The starting design is a 91-residue minibinder that lays three strands across a mostly helical face of the ribonuclease VapC.

Target sequence: MNVVDSSAWLEYFADGSNADFFSAAVENTEDLVVPVITLYEVFKRVLQQRDENAAMQAVALMQQGQVVELSAALALSAAQLSHELKLPMADSLILATARRYGATLWTQDNDFEGIEGVRYITKG

Starting binder: LLSAEDLAERLEREINRILRENGIKAEELAYAKVMVNKVRGKLKAFIALKPKSEPDMEAAGVLDIDEYDVEPGFTFIFDPETGRIKNAKIV

In silico complex, binder last:
Amino acid sequence: MNVVDSSAWLEYFADGSNADFFSAAVENTEDLVVPVITLYEVFKRVLQQRDENAAMQAVALMQQGQVVELSAALALSAAQLSHELKLPMADSLILATARRYGATLWTQDNDFEGIEGVRYITKG
Amino acid sequence: LLSAEDLAERLEREINRILRENGIKAEELAYAKVMVNKVRGKLKAFIALKPKSEPDMEAAGVLDIDEYDVEPGFTFIFDPETGRIKNAKIV
Repeated sequence: MNVVDSSAWLEYFADGSNADFFSAAVENTEDLVVPVITLYEVFKRVLQQRDENAAMQAVALMQQGQVVELSAALALSAAQLSHELKLPMADSLILATARRYGATLWTQDNDFEGIEGVRYITKG
Repeated sequence: LLSAEDLAERLEREINRILRENGIKAEELAYAKVMVNKVRGKLKAFIALKPKSEPDMEAAGVLDIDEYDVEPGFTFIFDPETGRIKNAKIV
């Protein structure tokens, strides 16, 4: 099971230097878990950088995985992680989702560096 | 390479599959959009379907279409009355 954070999705769509690293998780759609907050973040960023058509295409690719909604239980778990690990809200929601599903979190966001269950790569 | 008409037939089947899986009747669509673009060198068709009765809901699909003789910017017209699709060009 794999979770990809918004930084990694954006790198993949931009075909950046780390896109091949993330392709292992992104393209394995049968094992892909998608926290709903990453749909929000990717759609907003692609809409700002490109247009609505590009943003719709990006989230269509993401939705090939299993989208995980934000439940009350998941939100409370994320809040506890945010407090313990000093993570921003969105990052804590993503990590909490990954842990609920026993998934590896793939990222280039240094907020996650050194956290258990995270595959981190520095930005190119 | 397979033709754009072959792709239109595949898109027709895929759109109808997505409609069934989401419990959406074709006549209840507010819009149906098919976009062709490349992602990391691979040609893909992107399907977006929005029902009239659920304005915040969209159904989505993605197809790998490298075997078809189409280019980015190629479009298709879906007729929700018949459930049929025809290729079209961007004007």

The strands cover the target from N53 to L61, while a binder loop reaches an acidic patch near target Y12. Every structure here is modelled, and every verdict on binding is a prediction drawn from those models, with nothing measured.

Problem: Binder M35, on the first strand, rests against target N53 and Q57. What does M35->L do?

Solution: The mutant ranks worse than the start. Leucine keeps N53 but loses Q57, probably for lack of reach, and binder R40 stops packing against target D15.

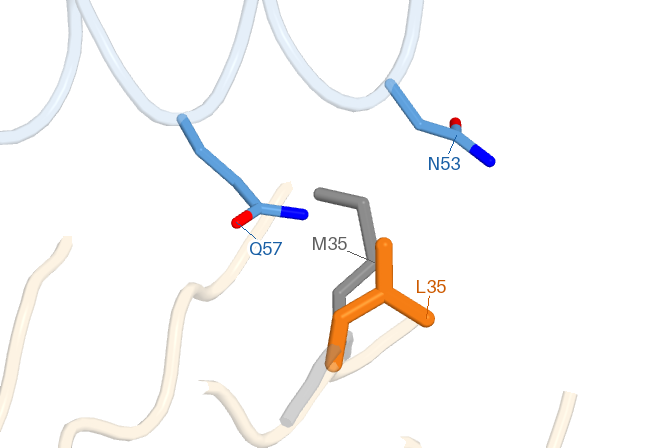
M35->L beside target N53 and Q57, with the old side chain gray, the new one orange and target residues blue. Here and below, any dashes link polar atoms that lie close in one sampled model; the text goes by what most predictions agree on, which may be fewer bonds.

Problem: Binder E58, in a loop, only grazes target M56. How does E58->Q fare?

Solution: The modelled interface improves, making this the current lead. Glutamine grazes M56 just as lightly, so the contacts do not explain the gain.

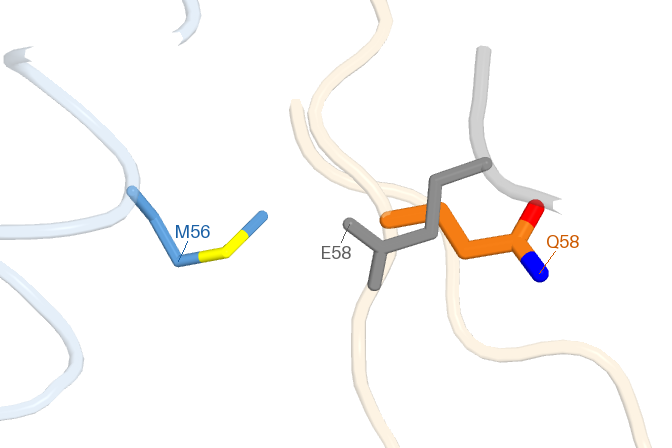
E58->Q near target M56.

Problem: Binder loop residue R40 lies against target Y12, D15 and A19 and forms salt bridges with D15, D20 and E27. What follows from R40->T?

Solution: It ranks far worse than the current lead, and the binder has no reliable placement. Short, neutral threonine presumably cannot replace arginine's pairing with the acidic patch.

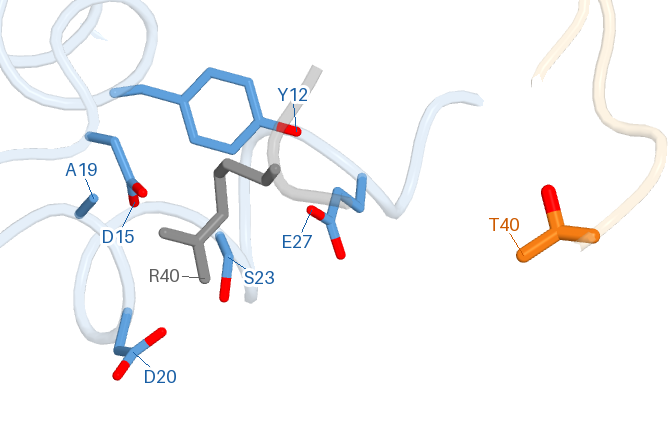
R40->T laid onto the earlier pose, near target Y12, D15, D20 and E27.

Problem: On the second strand, binder K44 leans on target L61. What happens with K44->I?

Solution: The mutant underperforms badly in silico. Isoleucine makes no lasting target contact, which suggests that lysine's long, flexible chain reaches L61 where a shorter, branched one cannot.

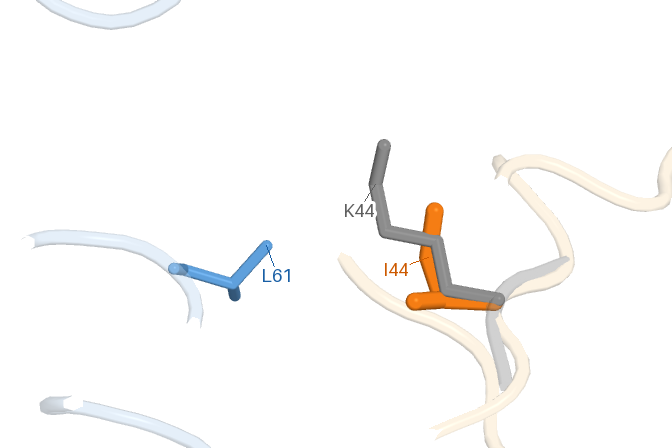
K44->I beside target L61.

Problem: Binder F46, also on the second strand, sits against target Q57 and L61. How does F46->W compare?

Solution: Predicted binding is far weaker, and the pose becomes uncertain. Tryptophan is still aromatic, but its larger ring system may not fit against the target helix.

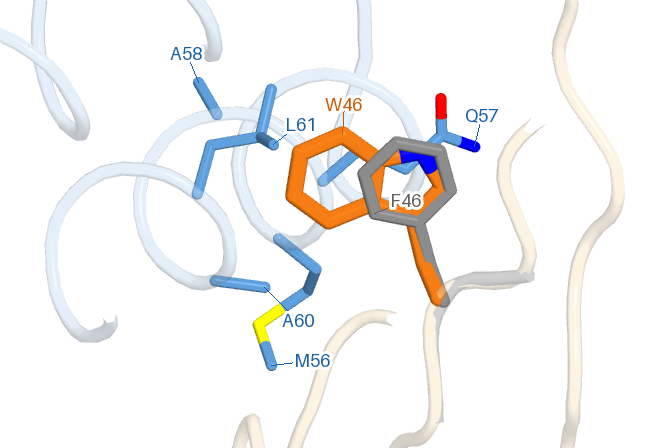
F46->W laid onto the earlier pose, with target Q57, A60 and L61.

Problem: Binder R40 pairs with target D15, D20 and E27. What is the effect of R40->V?

Solution: The modelled interface deteriorates sharply, leaving no trustworthy pose. Valine resembles threonine in size and likely suffers from the same lack of length and charge.

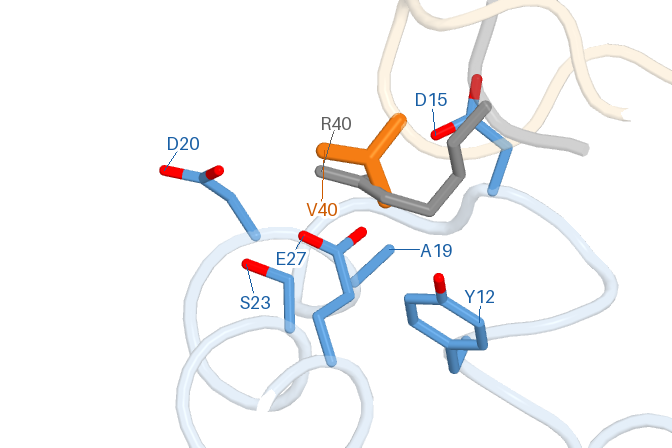
R40->V with target Y12, D15, D20 and E27.

Problem: Binder M35 packs against two polar target residues, N53 and Q57. What about M35->N?

Solution: This mutant underperforms in silico. Asparagine only brushes Q57, and a contact the current lead makes between binder V62 and target Q64 disappears. Even polar neighbours seem to favor a long nonpolar chain to lie against.

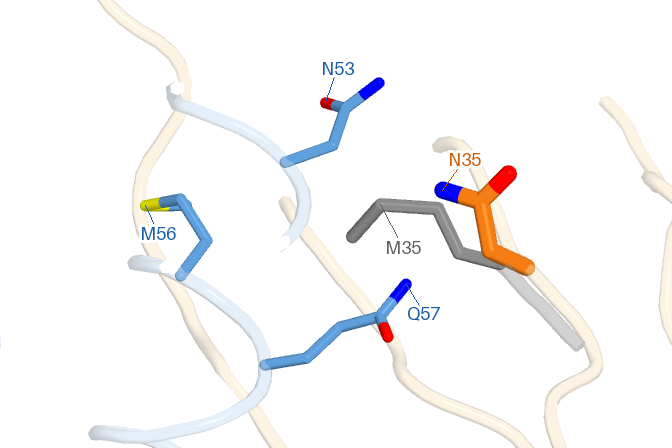
M35->N among target N53, M56 and Q57.

Problem: Binder K33, on the first strand, hydrogen-bonds to target N53. Where does K33->T rank?

Solution: It ranks far worse. Threonine holds no stable target contact, while binder M35 loses target Q57 and binder V62 loses target Q64. Lysine may help seat the sheet as a whole.

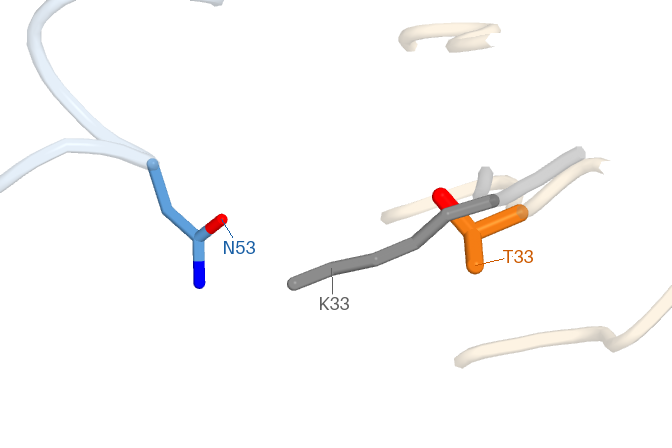
K33->T near target N53.

Problem: Binder M35 spans target N53 and Q57. What comes of M35->F?

Solution: The mutant is predicted to bind more weakly. The ring meets target N53 and M56, and binder A48 and M57 also gain packing against M56. Packing against Q57 is lost, as with leucine and asparagine, and that may outweigh the additions.

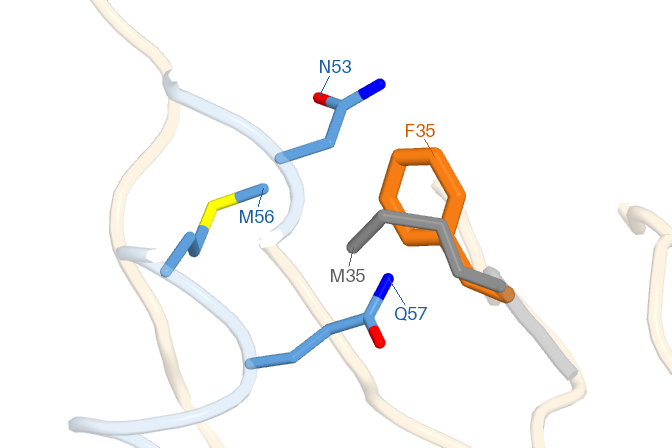
M35->F with target N53, M56 and Q57.

Problem: Besides its salt bridges, binder R40 contacts target Y12 and A19. How does R40->W perform?

Solution: It underperforms by a wide margin in silico, with no dependable pose. A large aromatic surface apparently cannot stand in for positive charge here.

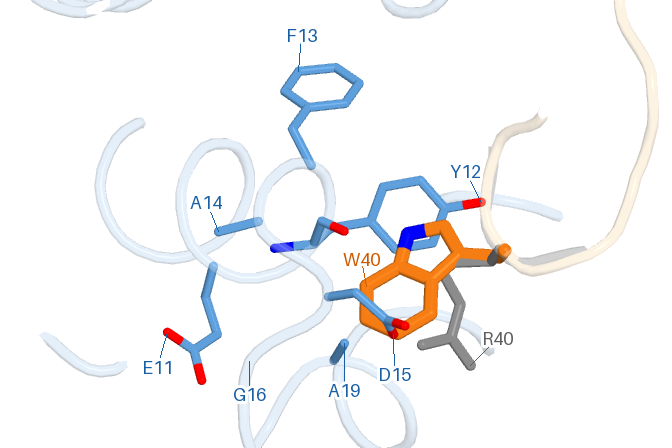
R40->W laid onto the earlier pose, near target Y12, D15 and A19.

Problem: On the third strand, binder V62 nestles against target A60, L61 and Q64. What does V62->Q change?

Solution: The modelled interface deteriorates greatly, and the binder's position is left in doubt. Glutamine is probably too long or too polar for this largely hydrophobic spot.

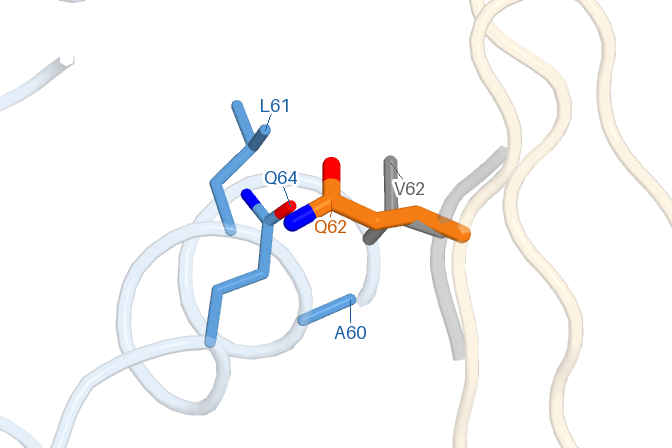
V62->Q laid onto the earlier pose, facing target A60, L61 and Q64.

Problem: Binder A48, on the second strand, makes only glancing contact with target M56. What happens with A48->V?

Solution: The mutant outperforms the current lead in silico and takes its place, carrying E58->Q along. Valine packs against M56, its extra methyl groups likely filling a gap that alanine leaves open.

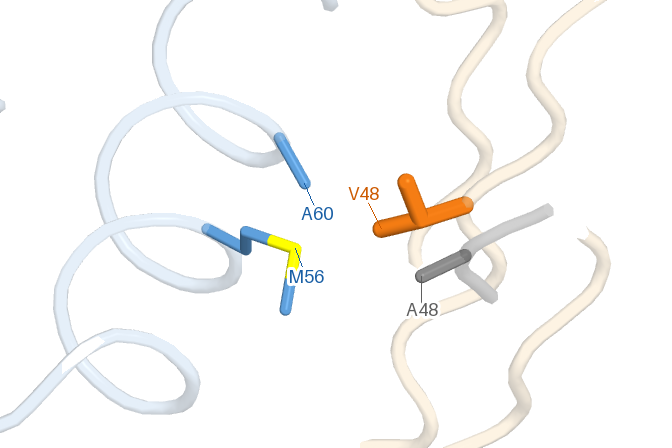
A48->V beside target M56 and A60.

Problem: Binder K33 still donates a hydrogen bond to target N53. How does K33->Y fare?

Solution: It ranks worse than the current lead. Tyrosine merely skims N53, perhaps because its rigid ring cannot position the hydroxyl to remake the bond.

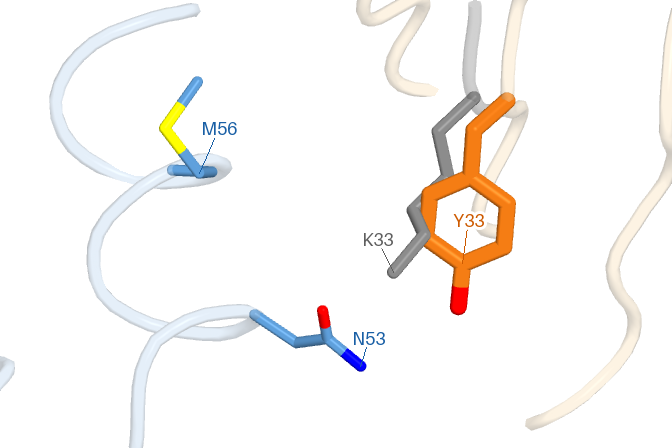
K33->Y near target N53 and M56.

Problem: K33->E reverses the charge of the binder residue bonded to target N53. What is the result?

Solution: Predicted binding weakens, and glutamate finds no consistent partner on the target. The lost hydrogen bond is a plausible cost for every mutation tried here, though it does not explain why threonine's setback is larger.

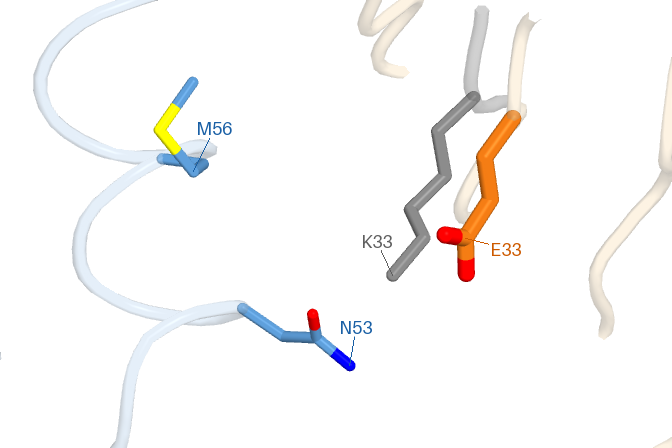
K33->E near target N53 and M56.

Problem: Binder N37, on the first strand, hydrogen-bonds to target Q57. What does N37->L do?

Solution: The mutant ranks far worse and yields no convincing pose. Leucine is close to asparagine in size, so the missing hydrogen-bonding amide is the likely cause.

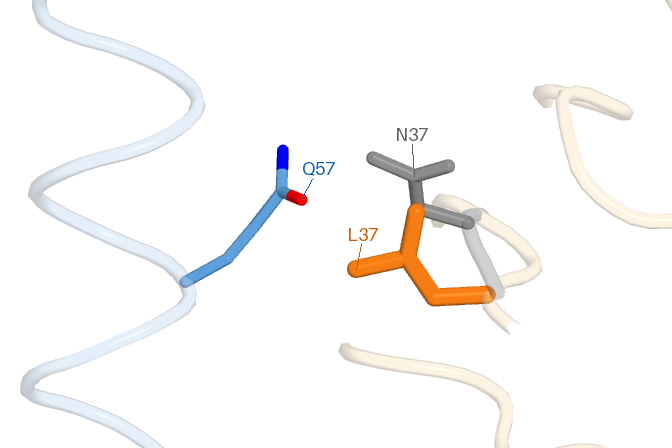
N37->L beside target Q57.

Problem: Binder R40 forms salt bridges with target D15, D20 and E27. How does R40->E compare?

Solution: This mutant is predicted to bind far more weakly and cannot be placed with confidence. The acidic patch probably repels glutamate, although the neutral replacements suggest that losing arginine is damaging enough.

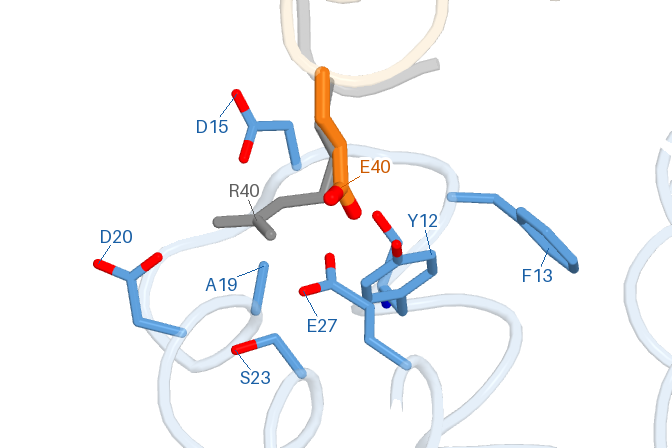
R40->E laid onto the earlier pose, near target D15, D20 and E27.

Problem: The ring of binder F46 covers target Q57 and L61. What follows from F46->Q?

Solution: The modelled interface deteriorates severely, and no clear pose emerges. Glutamine presumably gives up the flat hydrophobic surface. Together with the tryptophan result, this suggests that both size and chemistry matter.

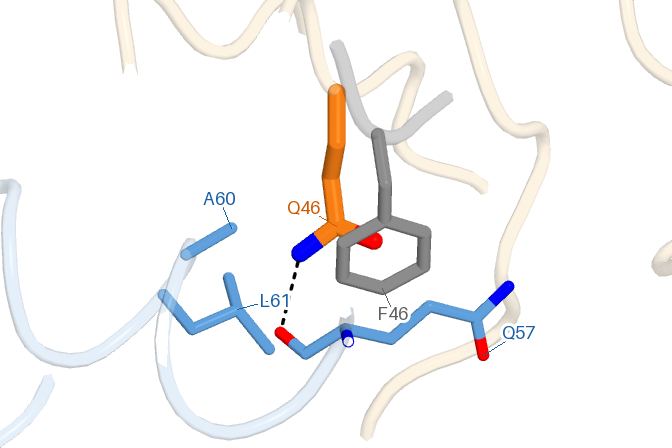
F46->Q with target Q57, A60 and L61.

The best design overall carries E58->Q and A48->V, and it ranks far better than the start, with a confidently predicted interface.

Final binder: LLSAEDLAERLEREINRILRENGIKAEELAYAKVMVNKVRGKLKAFIVLKPKSEPDMQAAGVLDIDEYDVEPGFTFIFDPETGRIKNAKIV

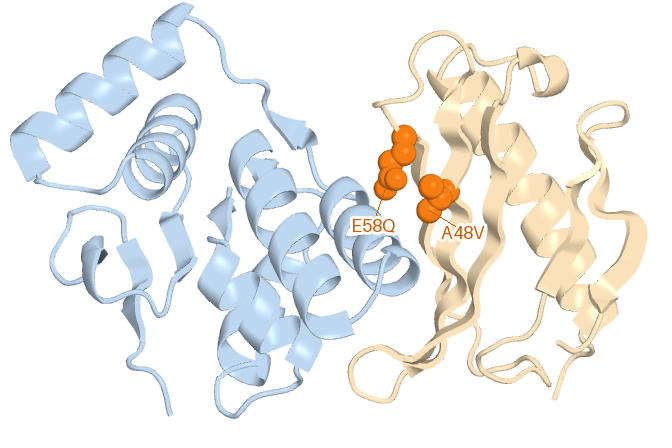
The final complex, with the target pale blue, the binder pale orange and the side chains from E58->Q and A48->V as orange spheres.

So what does VapC want from a binder? The predictions favor closely fitted nonpolar side chains along the target helix: flexible M35 over target N53 and Q57, the F46 ring over target Q57 and L61, V48 against target M56, and compact V62 against target A60, L61 and Q64. The long chain of binder K44 adds to the cover of target L61.

Around that packing, they favor polar groups that reach their partners. Binder R40 brings length and positive charge to target D15, D20 and E27, while binder K33 and N37 hydrogen-bond to target N53 and Q57, respectively. Glutamine is preferred to glutamate at binder position 58. In the final model it hydrogen-bonds to target Q63, including through the backbone, although those bonds are not seen with E58->Q alone.

The predictions argue against replacing binder R40, giving up the hydrogen bonds of K33 or N37, or shortening K44 to a branched residue. They also disfavor glutamine at binder positions 46 and 62, a larger ring at 46, and replacements for M35 that let go of target Q57, even when they add contacts elsewhere.